# A minibinder for streptococcal N-acetylglucosamine-1-phosphate uridyltransferase

The target was N-acetylglucosamine-1-phosphate uridyltransferase / glucosamine-1-phosphate N-acetyltransferase from Streptococcus.

Target sequence: MSNYAIILAAGKGTRMKSDLPKVLHKVAGISMLEHVFRSVGAIQPEKTVTVVGHKAELVEEVLAGQTEFVTQSEQLGTGHAVMMTEPILEGLSGHTLVIAGDTPLITGESLKNLIDFHINHKKCGYYLDC

Starting minibinder: DDEFMEDIREVREKIEEFFEDDDEDELVFEYDEITVKIERSDDGVELTFNLPDRTVSFEFPPFDDDSDDVIDALMAIIIIVMRRRRAEEEEND

Co-folded model of the target and the binder:
Amino acid sequence: MSNYAIILAAGKGTRMKSDLPKVLHKVAGISMLEHVFRSVGAIQPEKTVTVVGHKAELVEEVLAGQTEFVTQSEQLGTGHAVMMTEPILEGLSGHTLVIAGDTPLITGESLKNLIDFHINHKKCGYYLDC
Amino acid sequence: DDEFMEDIREVREKIEEFFEDDDEDELVFEYDEITVKIERSDDGVELTFNLPDRTVSFEFPPFDDDSDDVIDALMAIIIIVMRRRRAEEEEND
């Protein structure tokens, strides 16, 4: 079973009047985006895709060489951002994590527990009446 | 395609009603030969497609402060899957 991850980092956010995208604001010395990316690493995805848009070059510099990027050229919301990943979703089987790049305080342990729980419930539903 | 777009509107309405109503944690419906299941909990939302030959799942941990974002994300993926299913049927017919 394959694990994939999509990180949504295309928007401005709803934060202050700063020109810096919300995902690049720092918590404990690194950006929110870096925190999310590290946490996503705990599930060991076969592929991670990061959707960028507003200030895409700044966002890309933070994760350069560590993820594939897909650009959302217009700020048309979260559904549109997810649709930009359609070519990468071709032929998917298994489990895909979809997470915002500014999700506060999400930990790799929390994501791993969530994925392991759903995998176990899927086996339970197919082979055991729980 | 007008029929496809109407189907998409109906699916979105079901999902919006599901998230407005706290009575149930699971929404299940069928489109063609695909069974679509949406499950919610305090830990987030899971979207599962049971296709004739495989199961595909998507996990959405809680988005920051906008529940409409999760509905939009769910709809985007559902549209992608439903479009691909229609394209596959046209090739097999």
């Amino acid at each position: 079973m394959s694990n994939y991850a999509i990180i949504l980092a295309a928007g401005k956010g709803t934060r202050m009047k700063s020109d810096l995208p919300k995902v690049l604001h720092k918590v404990a010395g690194i950006s929110m985006l870096e925190h999310v990316f590290r946490s996503v690493g705990a599930i060991q995805p076969e592929k991670t895709v990061t959707v960028v848009g507003h200030k895409a070059e700044l966002v890309e510099e933070v994760l350069a060489g560590q993820t594939e990027f897909v650009t959302q050229s217009e700020q048309l919301g979260t559904g549109h951002a997810v649709m930009m990943t359609e070519p990468i979703l071709e032929g998917l089987s298994g489990h895909t994590l979809v997470i915002a790049g500014d999700t506060p305080l999400i930990t790799g342990e929390s994501l791993k527990n969530l994925i392991d729980f759903h995998i176990n419930h899927k086996k339970c539903g197919y082979y055991l009446d729980c | 395609d007008d029929e496809f777009m109407e189907d998409i509107r109906e699916v979105r309405e079901k999902i919006e009603e599901f998230f407005e109503d706290d009575d149930e944690d699971e929404l299940v419906f069928e489109y063609d030969e695909i069974t679509v299941k949406i499950e919610r909990s305090d830990d987030g939302v899971e979207l599962t497609f049971n296709l004739p030959d495989r199961t595909v799942s998507f996990e959405f941990p809680p988005f920051d402060d906008d529940s409409d974002d999760v509905i939009d994300a769910l709809m985007a993926i559902i549209i992608i899957v439903m479009r691909r299913r229609r394209a596959e049927e046209e090739e097999n017919d």

Nothing here was measured experimentally; all structures and effects on binding are computational predictions.

## The edge strand and its neighboring loop

Round 1 combined p.Phe60Thr, p.Asp64Glu and p.Ile80Thr in the binder and scored far below the starting design. Phe60, on the binder's fourth strand, had rested against target Val98. Loop residue Asp64 had formed a salt bridge with target Lys22, and Ile80, on the second helix, had leaned on target Glu86. The variant could not be placed reliably, so no single swap could be blamed, and all were dropped.

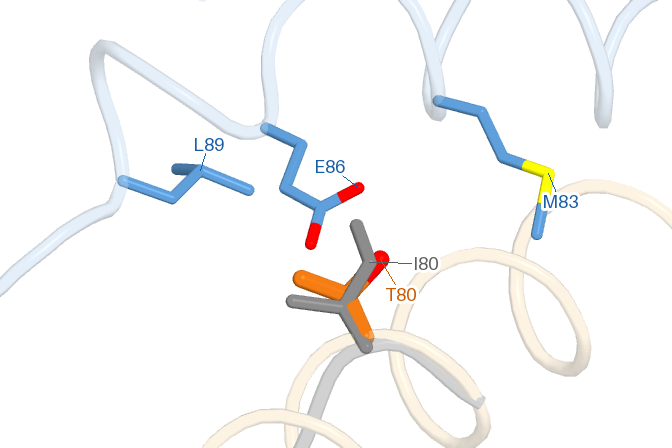
The p.Ile80Thr variant laid onto the earlier design's pose, with the old side chain gray, the new one orange, and target Met83, Glu86 and Leu89 blue. Throughout, dashed lines are the polar contacts of just the one model drawn; the text goes by what most predictions agree on, which may be fewer bonds.

Round 2, with p.Lys37Arg, p.Val56Asp and p.Glu59Phe, was predicted to bind more tightly. Binder position 37, on the second strand, made no lasting target contact with either side chain. On the fourth strand, Asp56 traded valine's contact with target Leu92 for hydrogen bonds to Ser93 and the Gly94 backbone.

Binder Glu59 had touched target Leu97, Leu114 and His118, hydrogen bonding to the histidine. Phe59 kept the backbone pairing with target Thr96 and Val98 and settled against Leu114 and Ile115, while binder Asp43 also reached Leu114. An aromatic ring plausibly suited this greasy patch better than a carboxylate, though no swap was tested alone. All three entered the working design.

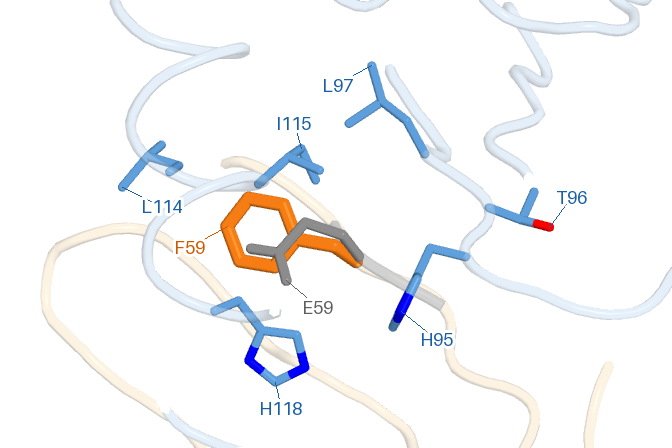
The p.Glu59Phe swap beside target His95, Thr96, Leu97, Leu114, Ile115 and His118.

In round 3, p.Asp64Asn was predicted to be neutral. Binder Asp64 had paired with target Lys22 but also lay near the like charge of Asp102. Asparagine gave up the salt bridge and hydrogen bonded to Asp102, including its backbone. The lost attraction may have been offset by these bonds and the relief of repulsion. Asp64 stayed.

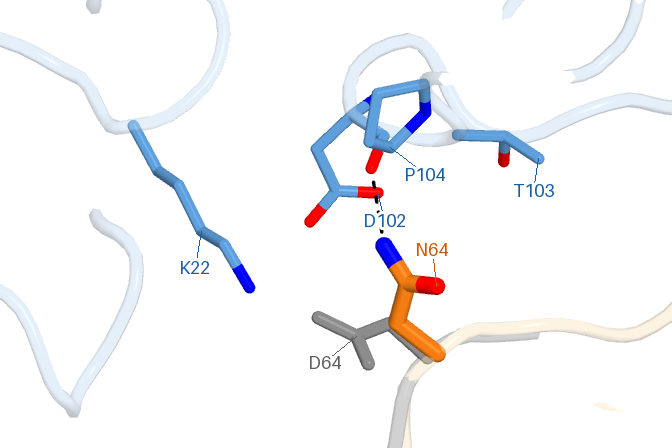
The p.Asp64Asn swap near target Lys22, Asp102, Thr103 and Pro104.

Round 4 introduced p.Asp56Glu, p.Phe60Ser and p.Asp65Ala, which together were predicted to diminish binding sharply. The longer Glu56 lost aspartate's hydrogen bonds and only grazed target Leu92 and Gly94. Ser60 still touched target Val98 and hydrogen bonded to its backbone, but offered far less nonpolar surface than phenylalanine. Binder position 65 remained uninvolved, while binder Ile77 lost its contact with target Val82. Either strand swap could have been costly, and none of the three was kept.

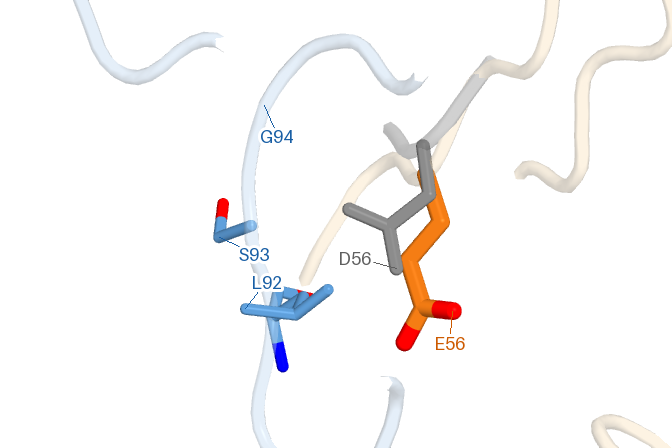
The p.Asp56Glu swap beside target Leu92, Ser93 and Gly94.

## Where the strand, loop and helix meet the target

Round 5 brought p.Phe63Leu, p.Asp69Glu and p.Arg84Ser, and was inferior to the working design by the score. The binder's loop residue Phe63 had lightly touched target Leu8, Thr78, Val98 and Ala100; leucine brushed only Ala100. On the binder helix, Glu69 lost aspartate's hydrogen bond to target Thr78, and Ser84 gave up arginine's faint contacts with target Leu89 and Glu90. The interface had thinned at each site, leaving the cause unresolved, and the set was discarded.

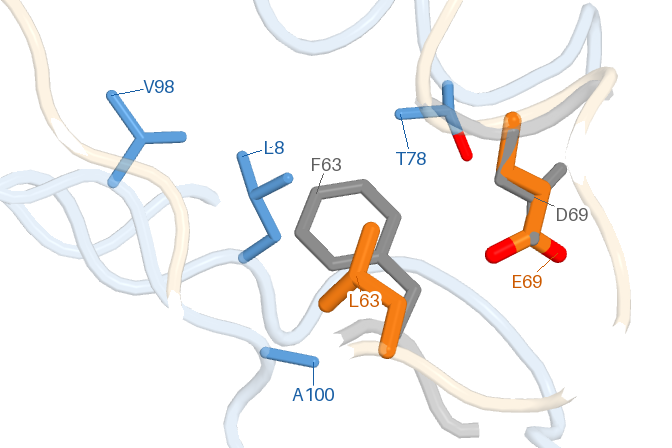
The p.Phe63Leu and p.Asp69Glu swaps with target Leu8, Thr78, Val98 and Ala100.

In round 6, the combination of p.Phe59Lys, p.Ile79Glu and p.Arg84Leu was predicted to be strongly deleterious. No dependable binding arrangement emerged. Binder Ile79 had only skimmed target Met83, and Arg84 was similarly peripheral, whereas Phe59 had lain against target Leu114 and Ile115. A charge on that hydrophobic patch was a reasonable suspect, although the starting design had managed with glutamate there. The working design stood.

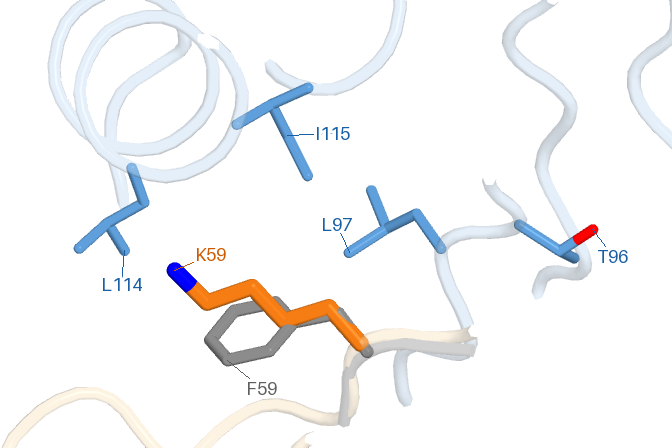
The p.Phe59Lys variant laid onto the earlier design's pose, with target Thr96, Leu97, Leu114 and Ile115.

Round 7 tested p.Asp65Glu alone and scored level with the working design. Neither acid at this binder loop position made a persistent target contact, so the extra methylene presumably had little to affect. It was not adopted.

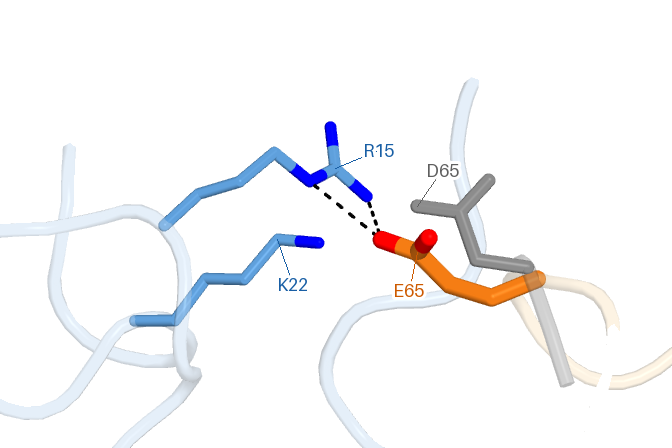
The p.Asp65Glu swap with target Arg15 and Lys22.

With p.Ala73Phe, round 8 was predicted to bind much more weakly. Ala73 sat on the binder helix in light contact with target Thr78, Gly79 and Val82. The phenylalanine variant had no trustworthy placement on the target. Those light contacts may have marked a close approach with no room for a ring, so alanine remained.

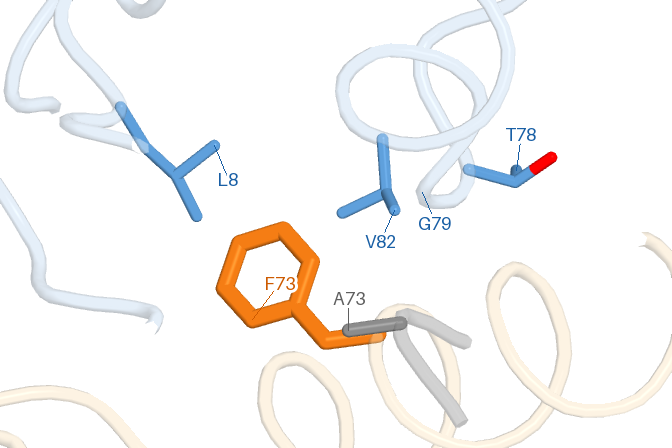
The p.Ala73Phe swap with target Leu8, Thr78, Gly79 and Val82.

Round 9 made the single swap p.Phe60Tyr and scored far below the working design. Tyrosine still lay against target Val98, but binder Asp64 lost its salt bridge to target Lys22, and binder Asp69 its hydrogen bond to target Thr78. A hydroxyl needs both room and a polar partner; here it may have displaced the neighboring loop and helix. Phe60 was retained, and the result hinted that its size and nonpolar character both mattered.

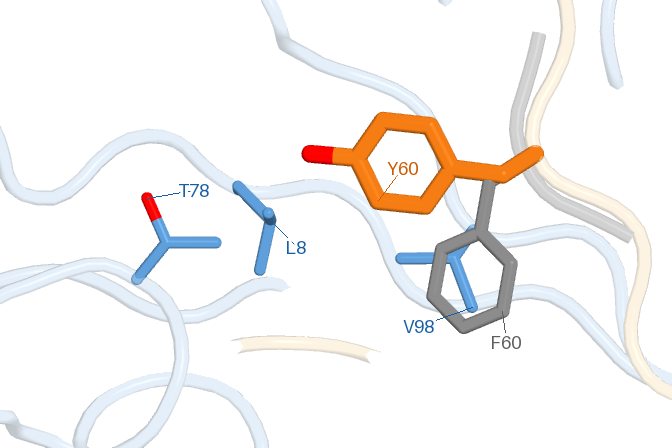
The p.Phe60Tyr swap among target Leu8, Thr78 and Val98.

## Along the paired strands

In round 10, p.Ser57Thr was predicted to boost binding. Both residues paired the binder's backbone with target Gly94 and Thr96. Threonine lost serine's hydrogen bond to target His95 but made contact with His118. Binder Phe59 also gained target His95 and binder Pro61 gained target Leu111, while Asp43 lost its contact with target Leu114. Threonine's branched side chain favors strand geometry, which, together with the added methyl, may have seated this edge more snugly. Thr57 joined the working design.

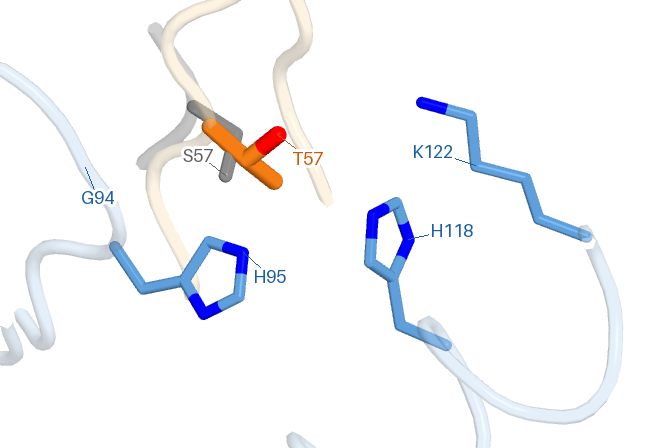
The p.Ser57Thr swap with target Gly94, His95, His118 and Lys122.

Round 11, p.Pro61Ile, was predicted to be deleterious. Pro61, just past the binder strand, had nestled against target Leu97, Ile99 and Leu111. Isoleucine kept these contacts, reached Ile106 and added a backbone hydrogen bond to Val98. The richer contacts did not explain the decline. Proline may have helped by restraining the start of the loop, and it was kept.

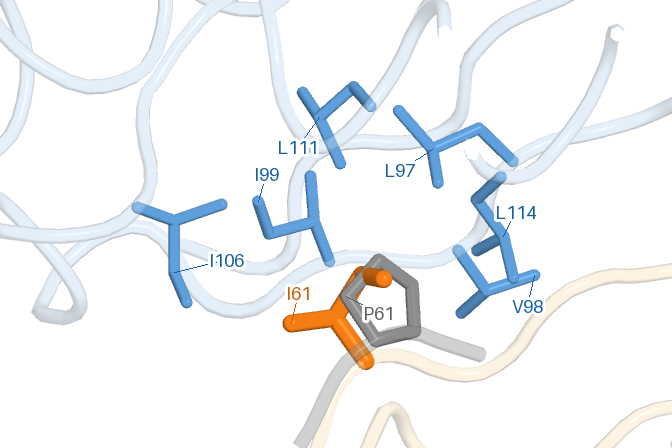
The p.Pro61Ile swap with target Leu97, Val98, Ile99, Ile106, Leu111 and Leu114.

## The helix face and adjoining loop

For round 12, p.Ile80Met left predicted binding essentially unchanged. Binder Ile80 had touched target Met83 and Glu86, and methionine held only Glu86. Binder Ile79 picked up Met83 instead, while Pro61 lost target Ile99. The helix seemed able to share this contact between neighboring hydrophobic side chains. Ile80 stayed in the working design.

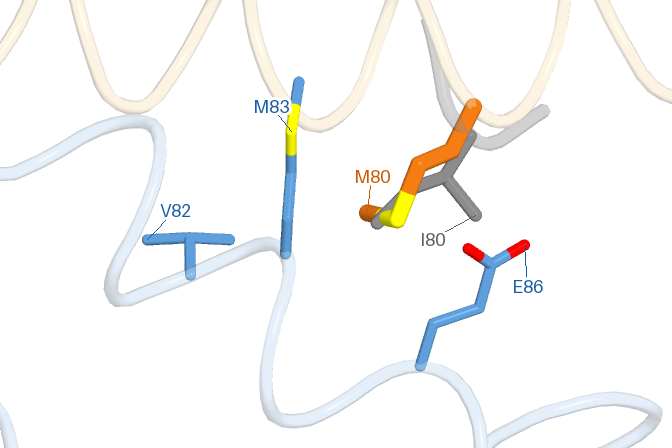
The p.Ile80Met swap facing target Val82, Met83 and Glu86.

Round 13 tried p.Arg84Lys, which was predicted to be neutral. Binder Arg84 had only brushed target Leu89, Glu90 and Gly91, whereas lysine hydrogen bonded to the Glu90 backbone. A bond at the rim, competing with water, probably added little, and the swap was not carried forward.

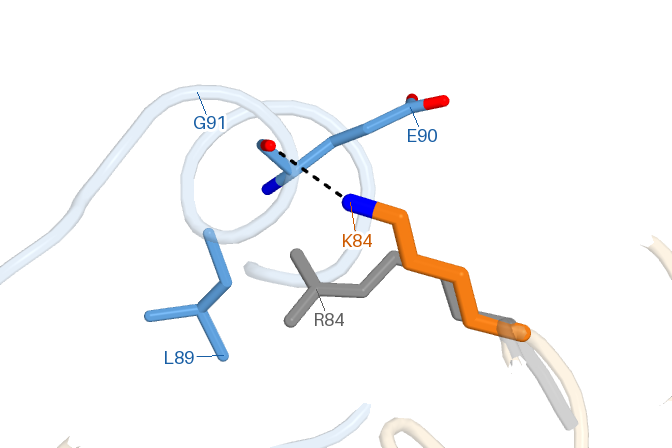
The p.Arg84Lys swap near target Leu89, Glu90 and Gly91.

Round 14 combined p.Phe60Val, p.Phe63Glu and p.Arg84Lys and was far inferior by the score. The variant had no reliable position on the target. Since Lys84 alone had been tolerated, suspicion fell on the loss of the binder's phenylalanines, with Phe60 having covered target Val98 and Phe63 target Leu8. Valine would fill less space, and glutamate would bring charge to a nonpolar surface, but their effects could not be separated. None of the swaps was kept.

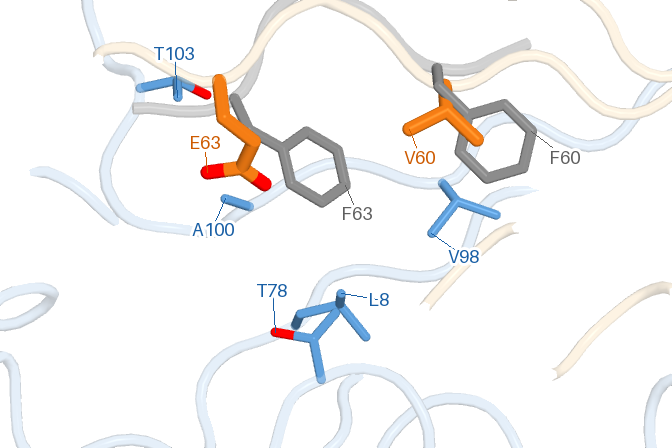
The p.Phe63Glu and p.Phe60Val swaps with target Leu8, Thr78, Val98, Ala100 and Thr103.

In round 15, p.Ala73Ile was predicted to diminish binding greatly. Isoleucine pressed against target Leu8, Thr78 and Val82, making firmer contacts than alanine, yet binder Asp64 lost its salt bridge with target Lys22. As with phenylalanine at this position, the added bulk probably kept the helix from seating properly. Ala73 was retained.

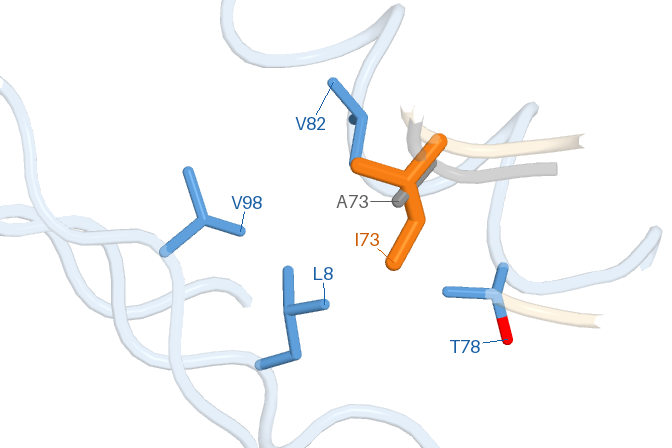
The p.Ala73Ile swap with target Leu8, Thr78, Val82 and Val98.

Round 16, with p.Thr48Val, p.Asp64Gly and p.Asp69Glu, scored about the same as the working design. On the binder's third strand, Val48 lost threonine's slight contact with target His118. Gly64 shed both the attraction to target Lys22 and the repulsion from Asp102, merely grazing Thr103. Glu69 lay against target Thr78 without the hydrogen bond, and binder Thr57 gained target His95. Barring compensation among the swaps, neither lost polar bond appeared essential. The working design was left as it was.

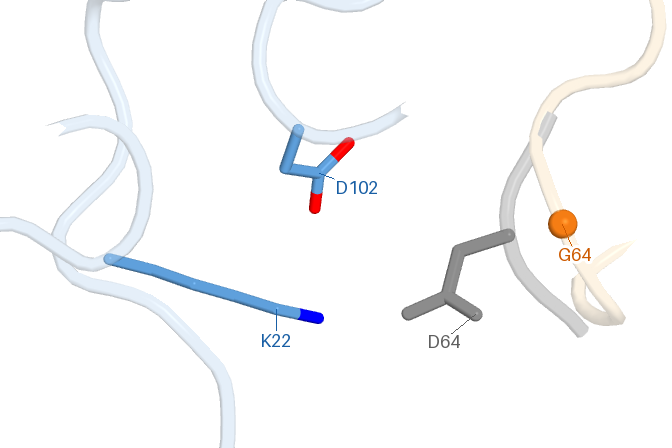
The p.Asp64Gly swap near target Lys22 and Asp102.

## The interface as a whole

The best design came from round 10 and carried p.Lys37Arg, p.Val56Asp, p.Ser57Thr and p.Glu59Phe. It scored far above the starting design, and its interface was predicted with confidence.

Final sequence: DDEFMEDIREVREKIEEFFEDDDEDELVFEYDEITVRIERSDDGVELTFNLPDRTDTFFFPPFDDDSDDVIDALMAIIIIVMRRRRAEEEEND

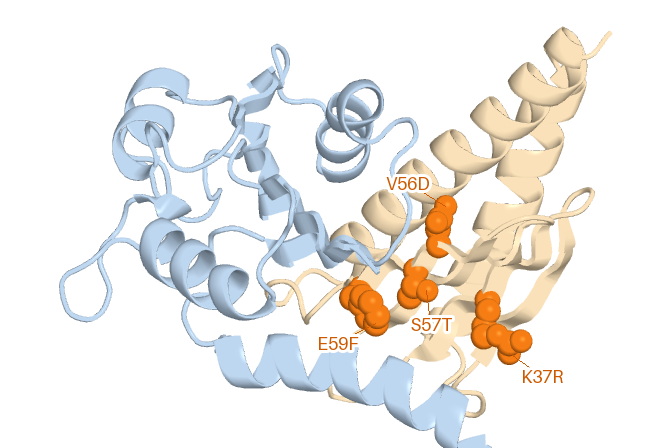
The whole final complex, with the target pale blue, the binder pale orange and the side chains that differ from the start as orange spheres.

The predictions favored a binder strand paired with the target backbone at Gly94, Thr96 and Val98. Along it, they favored threonine at binder position 57, beside target His118, and phenylalanine at 60, over target Val98. Asp56, bonding to target Ser93 and Gly94, and Phe59, against target Leu114 and Ile115, were supported only as part of a group of swaps. Beyond the strand, proline was preferred to isoleucine at 61, and Phe63 supplied nonpolar cover for target Leu8.

On the binder helix, the predictions favored a small residue at 73. The modelled interface also placed Ala76, Ile77 and Ile80 across target Gly79, Val82 and Met83, with Arg83 paired to target Glu86. Binder positions 64, 65, 80 and 84 tolerated some substitution without predicted gain.

The clearest things to avoid were bulk at binder position 73 and tyrosine at 60; smaller residues at 60 also fared badly, though only in combinations. Extra contacts alone were a poor guide, since isoleucine at either 61 or 73 touched the target more extensively yet was predicted to weaken binding.